# Shaping a nanobody against tRNA adenosine deaminase

The target is tRNA(adenine(34)) deaminase from Pseudomonadota, an enzyme that converts adenosine to inosine at the tRNA wobble position.

Target sequence: MASVLCPRRALGVQDHPQAIWYESALAMRRLAESWGDQPYGAVLVQGSAIIGNGPSRVVKNGNPDAHAEREAIRDAVATVGAEAVRGSVLYSTSRPCYTCERAAAKAGVARMYFGPALQDAGVPGGG

The binder is a nanobody (VHH) of 119 residues, which starts as: EVQLVESGGGLVKPGGSLRLSCAASGFTISDYDMFWFRQAPGKEREFVSAIKRSGRLLYADSVKGRFTISRDNAKNSLYLQMNSLRAEDTAVYYCVTYTERGRDVTFYWGQGTLVTVSS

Here is the predicted structure of the unmutated complex.
């Protein structure tokens, strides 16, 4: 059980958004656009590392649920496991929709930021 | 009512050509992004090609240079010209569009037309 054993317990480094992570979300949006998908991108960040990449695959996969935010979470779970996703921070090119916010809450995402102004969408599921 | 009806599938030898058609009704195809998808037996469906409402053309890497998507707005029809066909192109081909409400998407699929590439 290595879930939250070493979160940055003393300091909330993820309390302020970082532009570098938004730029990575924007790269995911561009990738989605290259497939003719919806123009959305997201990344999931834990500590100083991107753990999940999420270009929108709604059109590419023919899956209405494959929003960029959910793809980033799905990729992260597949890459580092569900427990290691807890406490992560979501960066999205657009404000997460309600169902994406609920998926982020379920995954234990700690915070969400969106858009070039790094707007704070807060803790998922809490508003 | 949105309807998409594919035709033009059939049996063809490797290296051959086929032209698929999709007759659309219930909407104006030039107002929407239009797609070809395919699904081979036992596999997940996959993107083949798109023509965006802007007219921009997109192709999966596996078909680029061999397939050409086009539309005829007067006939409200979508086409896929398939050249240099290979055995791995064998699949049911679907004409697809979607509508959006915000970020929510509803897909509309045709019934599909079977393309078989075999000696």
């Amino acid at each position: 059980m290595a879930s939250v054993l070493c979160p940055r317990r003393a300091l909330g480094v993820q309390d302020h958004p970082q532009a570098i992570w938004y730029e990575s979300a924007l790269a995911m949006r561009r990738l989605a656009e290259s497939w003719g998908d919806q123009p959305y991108g997201a990344v999931l960040v834990q500590g100083s590392a991107i753990i999940g990449n999420g270009p929108s695959r709604v059109v590419k996969n023919g899956n209405p649920d494959a929003h960029a935010e959910r793809e980033a979470i799905r990729d992260a779970v597949a890459t580092v496991g569900a427990e290691a996703v807890r406490g992560s921070v979501l960066y999205s090119t657009s404000r997460p929709c309600y169902t994406c916010e609920r998926a982020a809450a379920k995954a234990g995402v700690a915070r969400m930021y969106f858009g070039p102004a790094l707007q704070d969408a807060g803790v998922p599921g809490g508003g | 009512e949105v309807q998409l009806v594919e035709s033009g599938g059939g049996l063809v030898k490797p290296g051959g050509s086929l032209r698929l058609s999709c007759a659309a009704s219930g909407f104006t195809i030039s107002d929407y992004d239009m797609f070809w998808f395919r699904q081979a037996p036992g596999k997940e469906r996959e993107f083949v090609s798109a023509i965006k409402r802007s007219g921009r053309l997109l192709y999966a890497d596996s078909v680029k240079g061999r397939f050409t998507i086009s539309r005829d707005n007067a006939k409200n029809s979508l086409y896929l010209q398939m050249n240099s066909l290979r055995a791995e192109d064998t699949a049911v081909y679907y004409c697809v569009t979607y509508t959006e409400r915000g970020r929510d998407v509803t897909f509309y699929w045709g019934q599909g037309t079977l393309v078989t590439v075999s000696s």

The site on the target combines helical residues (Glu33 to Trp35, Val58 to Asn61, Ala68 and Glu69) with loop residues (Gly36, Gln38, Tyr40, Gly62 to Pro64, His67 and Ser94 to Cys97). All structures and binding effects here are inferred by computation, not measured.

Each round tests a mutation on the parent sequence, meaning the best design so far. Numbering runs sequentially along each chain and follows no antibody scheme.

## The middle of CDR3

What does R103Y do to the starting design? The model cannot place this nanobody reliably on the target, so its Arg103, in CDR3, has no assignable partners.

The variant ranks lower, and the parent sequence stays. The tyrosine version has no reliable placement either, so contacts cannot explain the drop.

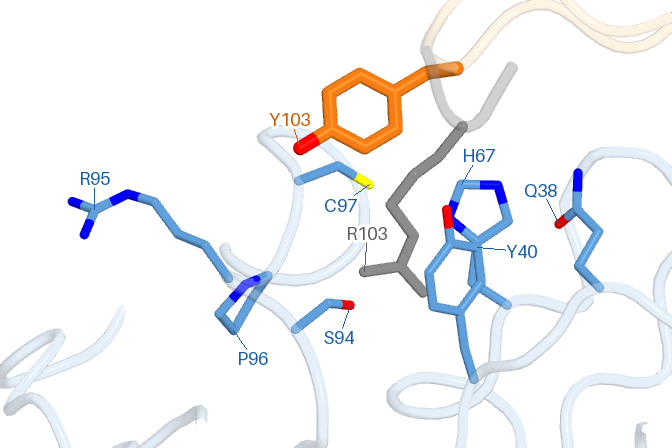
R103Y is shown with the old side chain in gray, the new one in orange and target residues, including Tyr40, His67 and Arg95, in blue. In every panel, a dashed line is a polar contact in that particular model; a bond that most other predictions lack is treated as absent in the text.

How does R103W fare, putting a larger ring in place of the same unplaced arginine?

It is predicted to bind worse, and arginine remains. The binding arrangement is still uncertain. Both aromatic replacements remove a positive charge, which may matter, but no dependable structure supports that reading at this stage.

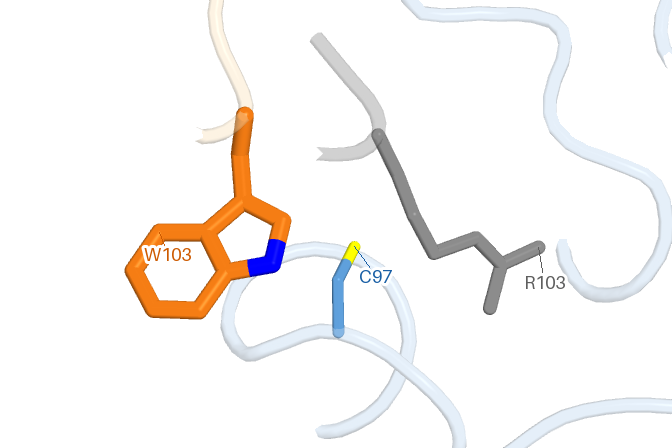
R103W appears near target Cys97, with the old binder laid onto the new pose.

## CDR2 and CDR1

What follows from L58Y in CDR2, where the binder's leucine likewise has no dependable contacts?

By the model, this design is far more likely to bind, and it becomes the parent sequence. The nanobody now takes a defined position, with Tyr58 resting against target Ser34, Trp35 and Gly36. A flat ring plausibly suits this helix end, where glycine leaves the backbone accessible, better than a branched leucine does.

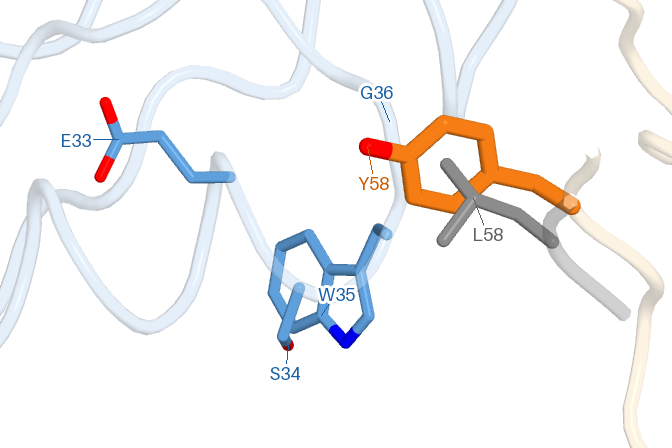
L58Y is shown beside target Glu33, Ser34, Trp35 and Gly36.

Does I29F matter, given that the binder's Ile29 in CDR1 makes no lasting contact with the target?

The mutation is computed to be favorable and is carried forward. Phe29 makes no lasting contact either, so the interface offers no direct explanation. The ring might help support the fold of CDR1.

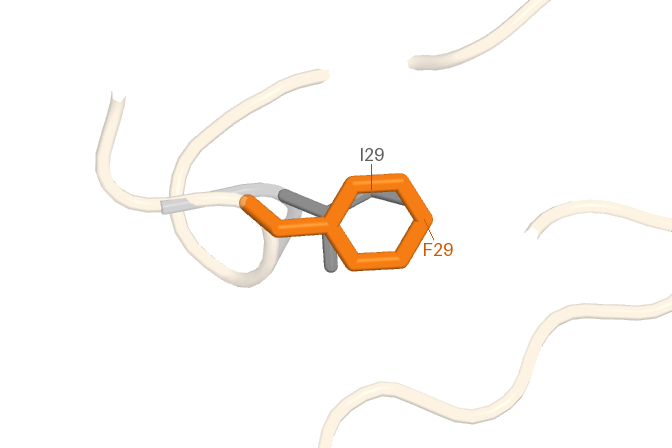
I29F is shown with no target residue close enough to draw.

## Contacts from CDR3 and CDR2

What happens with F107P? The binder's Phe107, in CDR3, lies against target Val58, Gly62, Asn63 and Pro64.

The variant ranks far lower and is dropped. The model can no longer settle on a placement. Proline probably cannot cover the patch that the phenyl ring does, and it may also distort the loop by restricting its backbone.

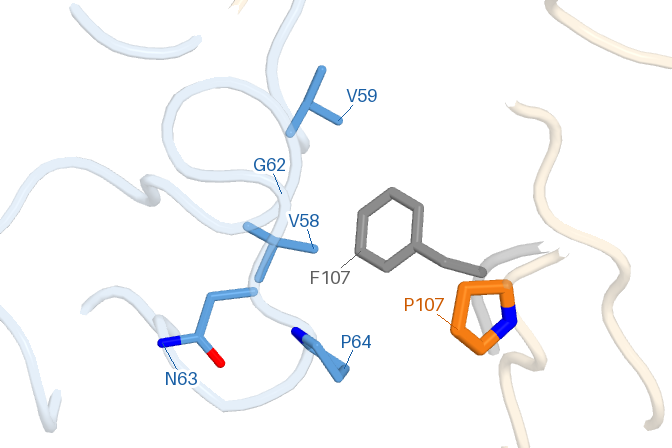
F107P is laid onto the earlier design's pose, beside target Val58, Val59, Gly62, Asn63 and Pro64.

What is the effect of Y58F, which takes the hydroxyl off the binder ring that meets target Ser34, Trp35 and Gly36?

Predicted binding is about the same, and the parent sequence keeps tyrosine. Phe58 touches the same residues, suggesting that the ring does the work and the hydroxyl adds little.

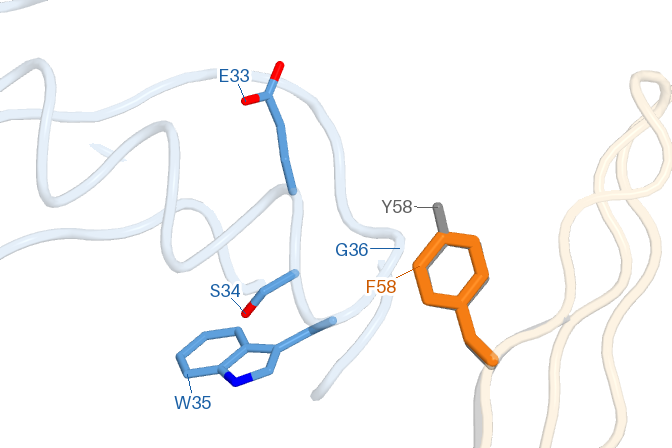
Y58F is shown against target Glu33 through Gly36.

How does R103L play out? In the parent sequence, the binder's Arg103 now leans on target Tyr40, forms a salt bridge with Glu69 and donates a hydrogen bond to the backbone of Arg95. Its own backbone hydrogen-bonds to target His67.

The leucine variant is predicted to bind far more weakly and is set aside. No reliable complex emerges. Leucine offers hydrophobic surface but lacks the reach, charge and hydrogen-bond donors that this polar site seems to need.

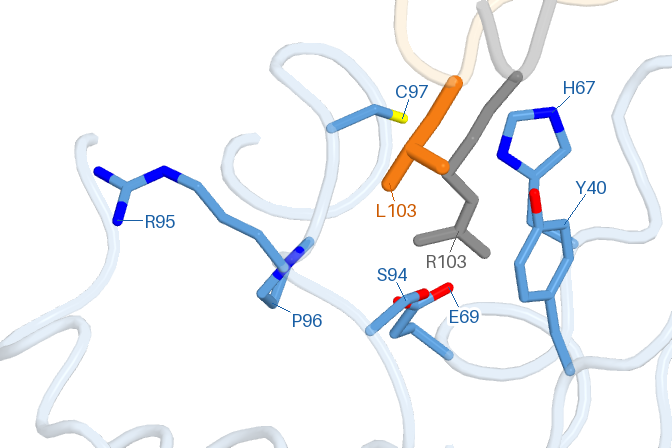
R103L is shown among target residues including Tyr40, His67, Glu69 and Arg95.

And R103F, which offers a flat ring where the arginine meets target Tyr40, His67, Glu69 and Arg95?

This mutation is computed to be strongly unfavorable, so Arg103 stays. The nanobody's position again becomes uncertain. A phenyl ring could in principle stack on Tyr40, but that apparently cannot replace charge pairing and hydrogen bonding.

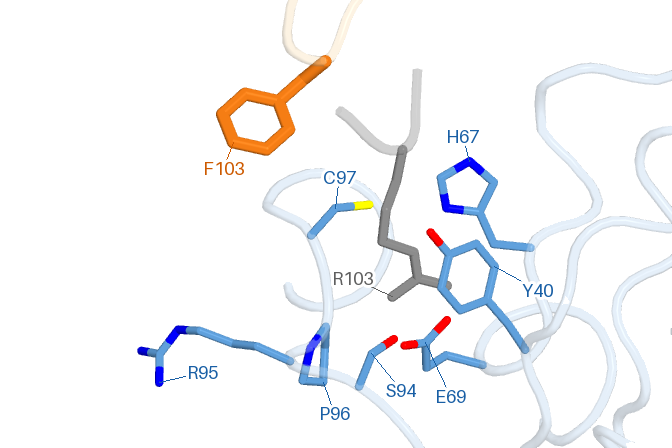
R103F is laid onto the earlier design's pose, near target Tyr40, His67, Glu69 and Arg95.

What comes of E100T, at a CDR3 glutamate that hydrogen-bonds to target Gln38?

The design ranks higher and becomes the parent sequence. Thr100 only grazes Gln38, while the binder's Tyr98 picks up a hydrogen bond to that residue. One possible reason for the gain is that a small neutral side chain avoids the cost of partly burying a carboxylate against an uncharged partner.

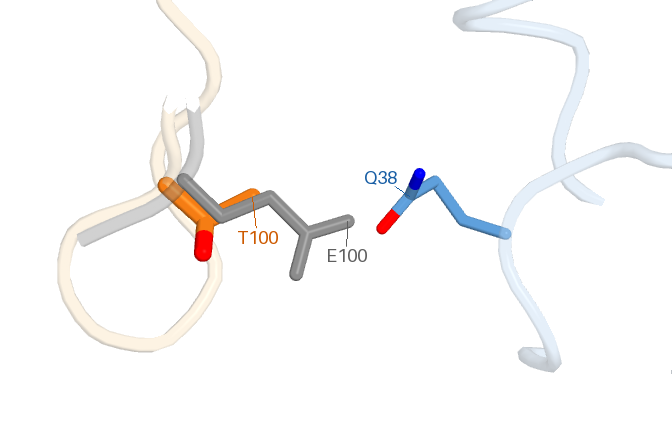
E100T is shown next to target Gln38.

What does Y58L do in this background, returning leucine to where the binder's tyrosine covers target Ser34, Trp35 and Gly36?

The model finds it far less likely to bind, and tyrosine is retained. Leu58 scarcely reaches that stretch. Binder Arg56 gains hydrogen bonds to the backbones of target Glu33 and Ser34, but binder Phe47 loses its packing against target Val59, as does binder Lys52 against target Gly36. An aromatic ring here, whether tyrosine or phenylalanine, appears to help seat the surrounding surface.

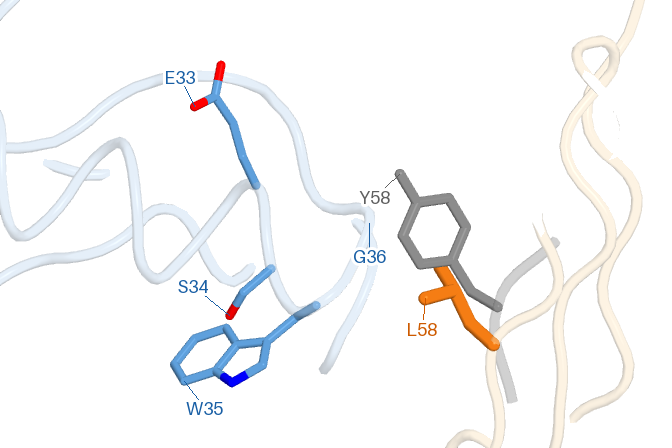
Y58L is shown beside target Glu33, Ser34, Trp35 and Gly36.

How does R103Y fare on the present parent sequence, whose arginine engages target Tyr40, His67, Glu69 and Arg95?

It ranks far lower and is not kept. The model loses its firm placement of the binder. Tyrosine can donate a hydrogen bond but cannot form a salt bridge with Glu69. Every replacement tried here lacks a positive charge, making that loss a likely common cause, though shape may contribute.

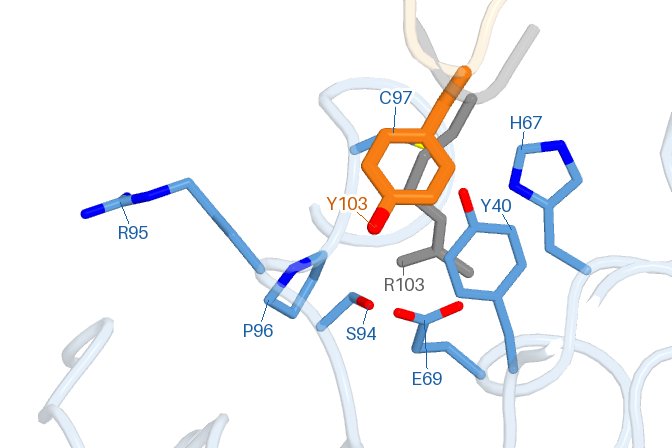
R103Y is laid onto the earlier design's pose, among target Tyr40, His67, Glu69 and Arg95.

## CDR1 and the ends of CDR3

Does D31S matter, at a CDR1 aspartate with no persistent target partner?

The ranking is essentially unchanged, and the parent sequence keeps Asp31. Serine finds no persistent partner either, so the charge at this position seems to matter little.

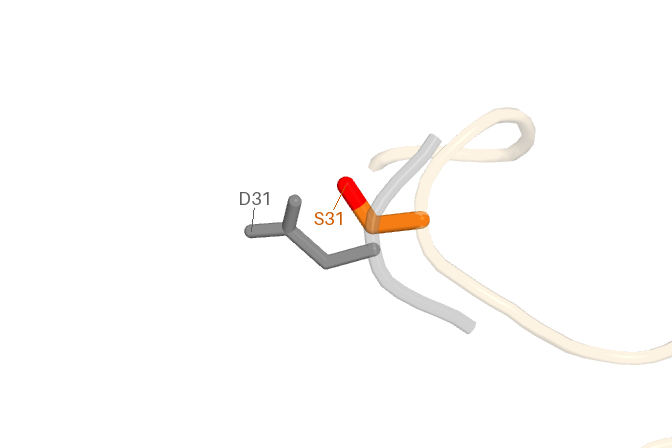
D31S is shown with no target residue near enough to include.

What about Y98A, which trims away the CDR3 tyrosine that hydrogen-bonds to target Gln38?

The variant is predicted to bind about equally well, and Tyr98 stays. Ala98 has no stable contact with the target. The hydrogen bond therefore looks dispensable, and it is unlikely to be the main source of the gain from E100T.

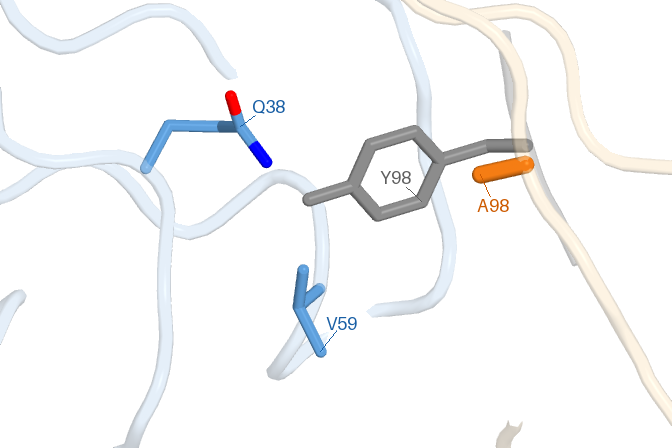
Y98A is shown near target Gln38 and Val59.

What results from F107W, which enlarges the binder ring lying on target Val58, Gly62, Asn63 and Pro64?

Binding is predicted to be far worse, so phenylalanine remains. The variant has no dependable position on the target. Tryptophan is probably too bulky for this patch, and together with the proline round this suggests a close fit to phenylalanine's shape.

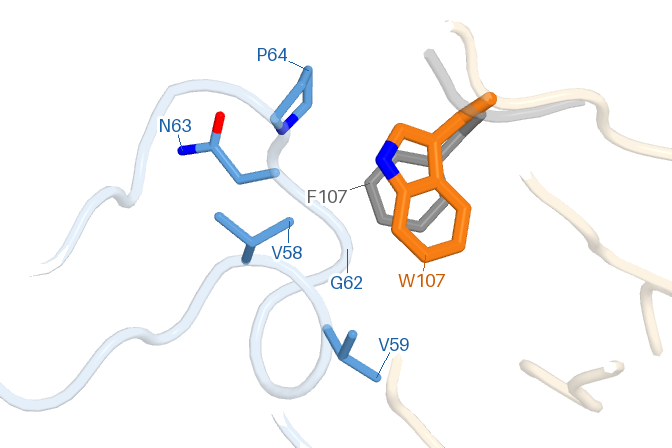
F107W is laid onto the earlier design's pose, beside target Val58, Val59 and Gly62 through Pro64.

How does F35V turn out, shrinking a CDR1 side chain that presses on target Val59?

The design is predicted to bind more tightly, and the mutation is kept. Val35 only brushes Val59, but other contacts shift. Binder Phe37 gains packing against target Asn61, binder Arg45 hydrogen-bonds to the backbone of target Gly62, and binder Phe107 reaches target Val59. Meanwhile, the binder's Phe47 leaves Val59 and its Tyr98 loses the hydrogen bond to Gln38. The smaller side chain may let this target helix settle more snugly against the framework.

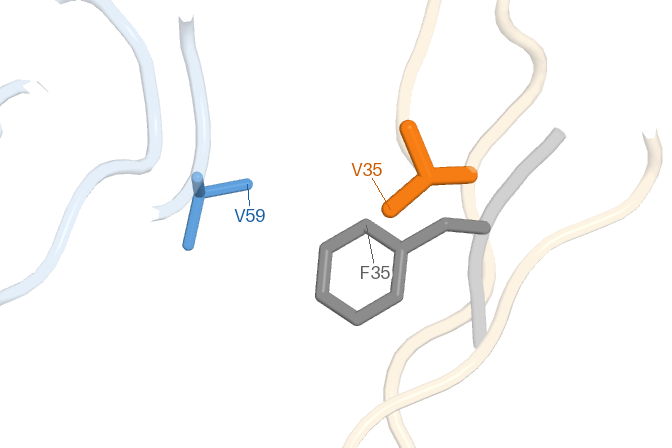
F35V is shown beside target Val59.

## The whole interface

The best design overall carries I29F+F35V+L58Y+E100T. It ranks far higher than the start, and its interface is predicted with confidence.

Final sequence: EVQLVESGGGLVKPGGSLRLSCAASGFTFSDYDMVWFRQAPGKEREFVSAIKRSGRLYYADSVKGRFTISRDNAKNSLYLQMNSLRAEDTAVYYCVTYTTRGRDVTFYWGQGTLVTVSS

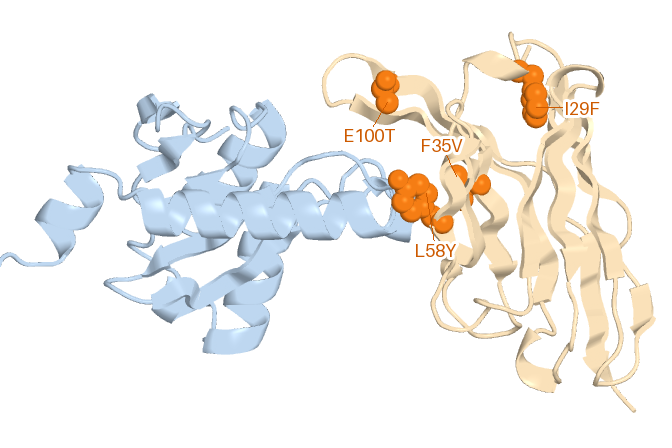
The final complex is shown with the target in pale blue, the binder in pale orange and the side chains that differ from the start as orange spheres.

What does this target want from a binder? The predictions favor an interface carried by binder positions 58, 103 and 107. Position 58 needs an aromatic ring, tyrosine or phenylalanine, over target Ser34 to Gly36. Position 103 is best served by arginine, which pairs with target Glu69 while engaging Tyr40, His67 and Arg95. Position 107 prefers phenylalanine against target Val58, Val59 and Gly62 to Pro64.

Around these, the binder's framework residues Phe37, Arg45 and Phe47 meet target Lys60 to Gly62. Binder Lys52 holds target Gly36, and binder Val105 touches target Gln38 and Val58, although none of these supporting positions is tested by mutation. The model also favors valine over phenylalanine at binder position 35, threonine over glutamate at 100 and, for reasons the contacts leave open, phenylalanine at 29. It tolerates serine at 31 and alanine at 98.

The predictions argue against leucine at binder position 58, leucine or aromatic residues at 103, and proline or tryptophan at 107.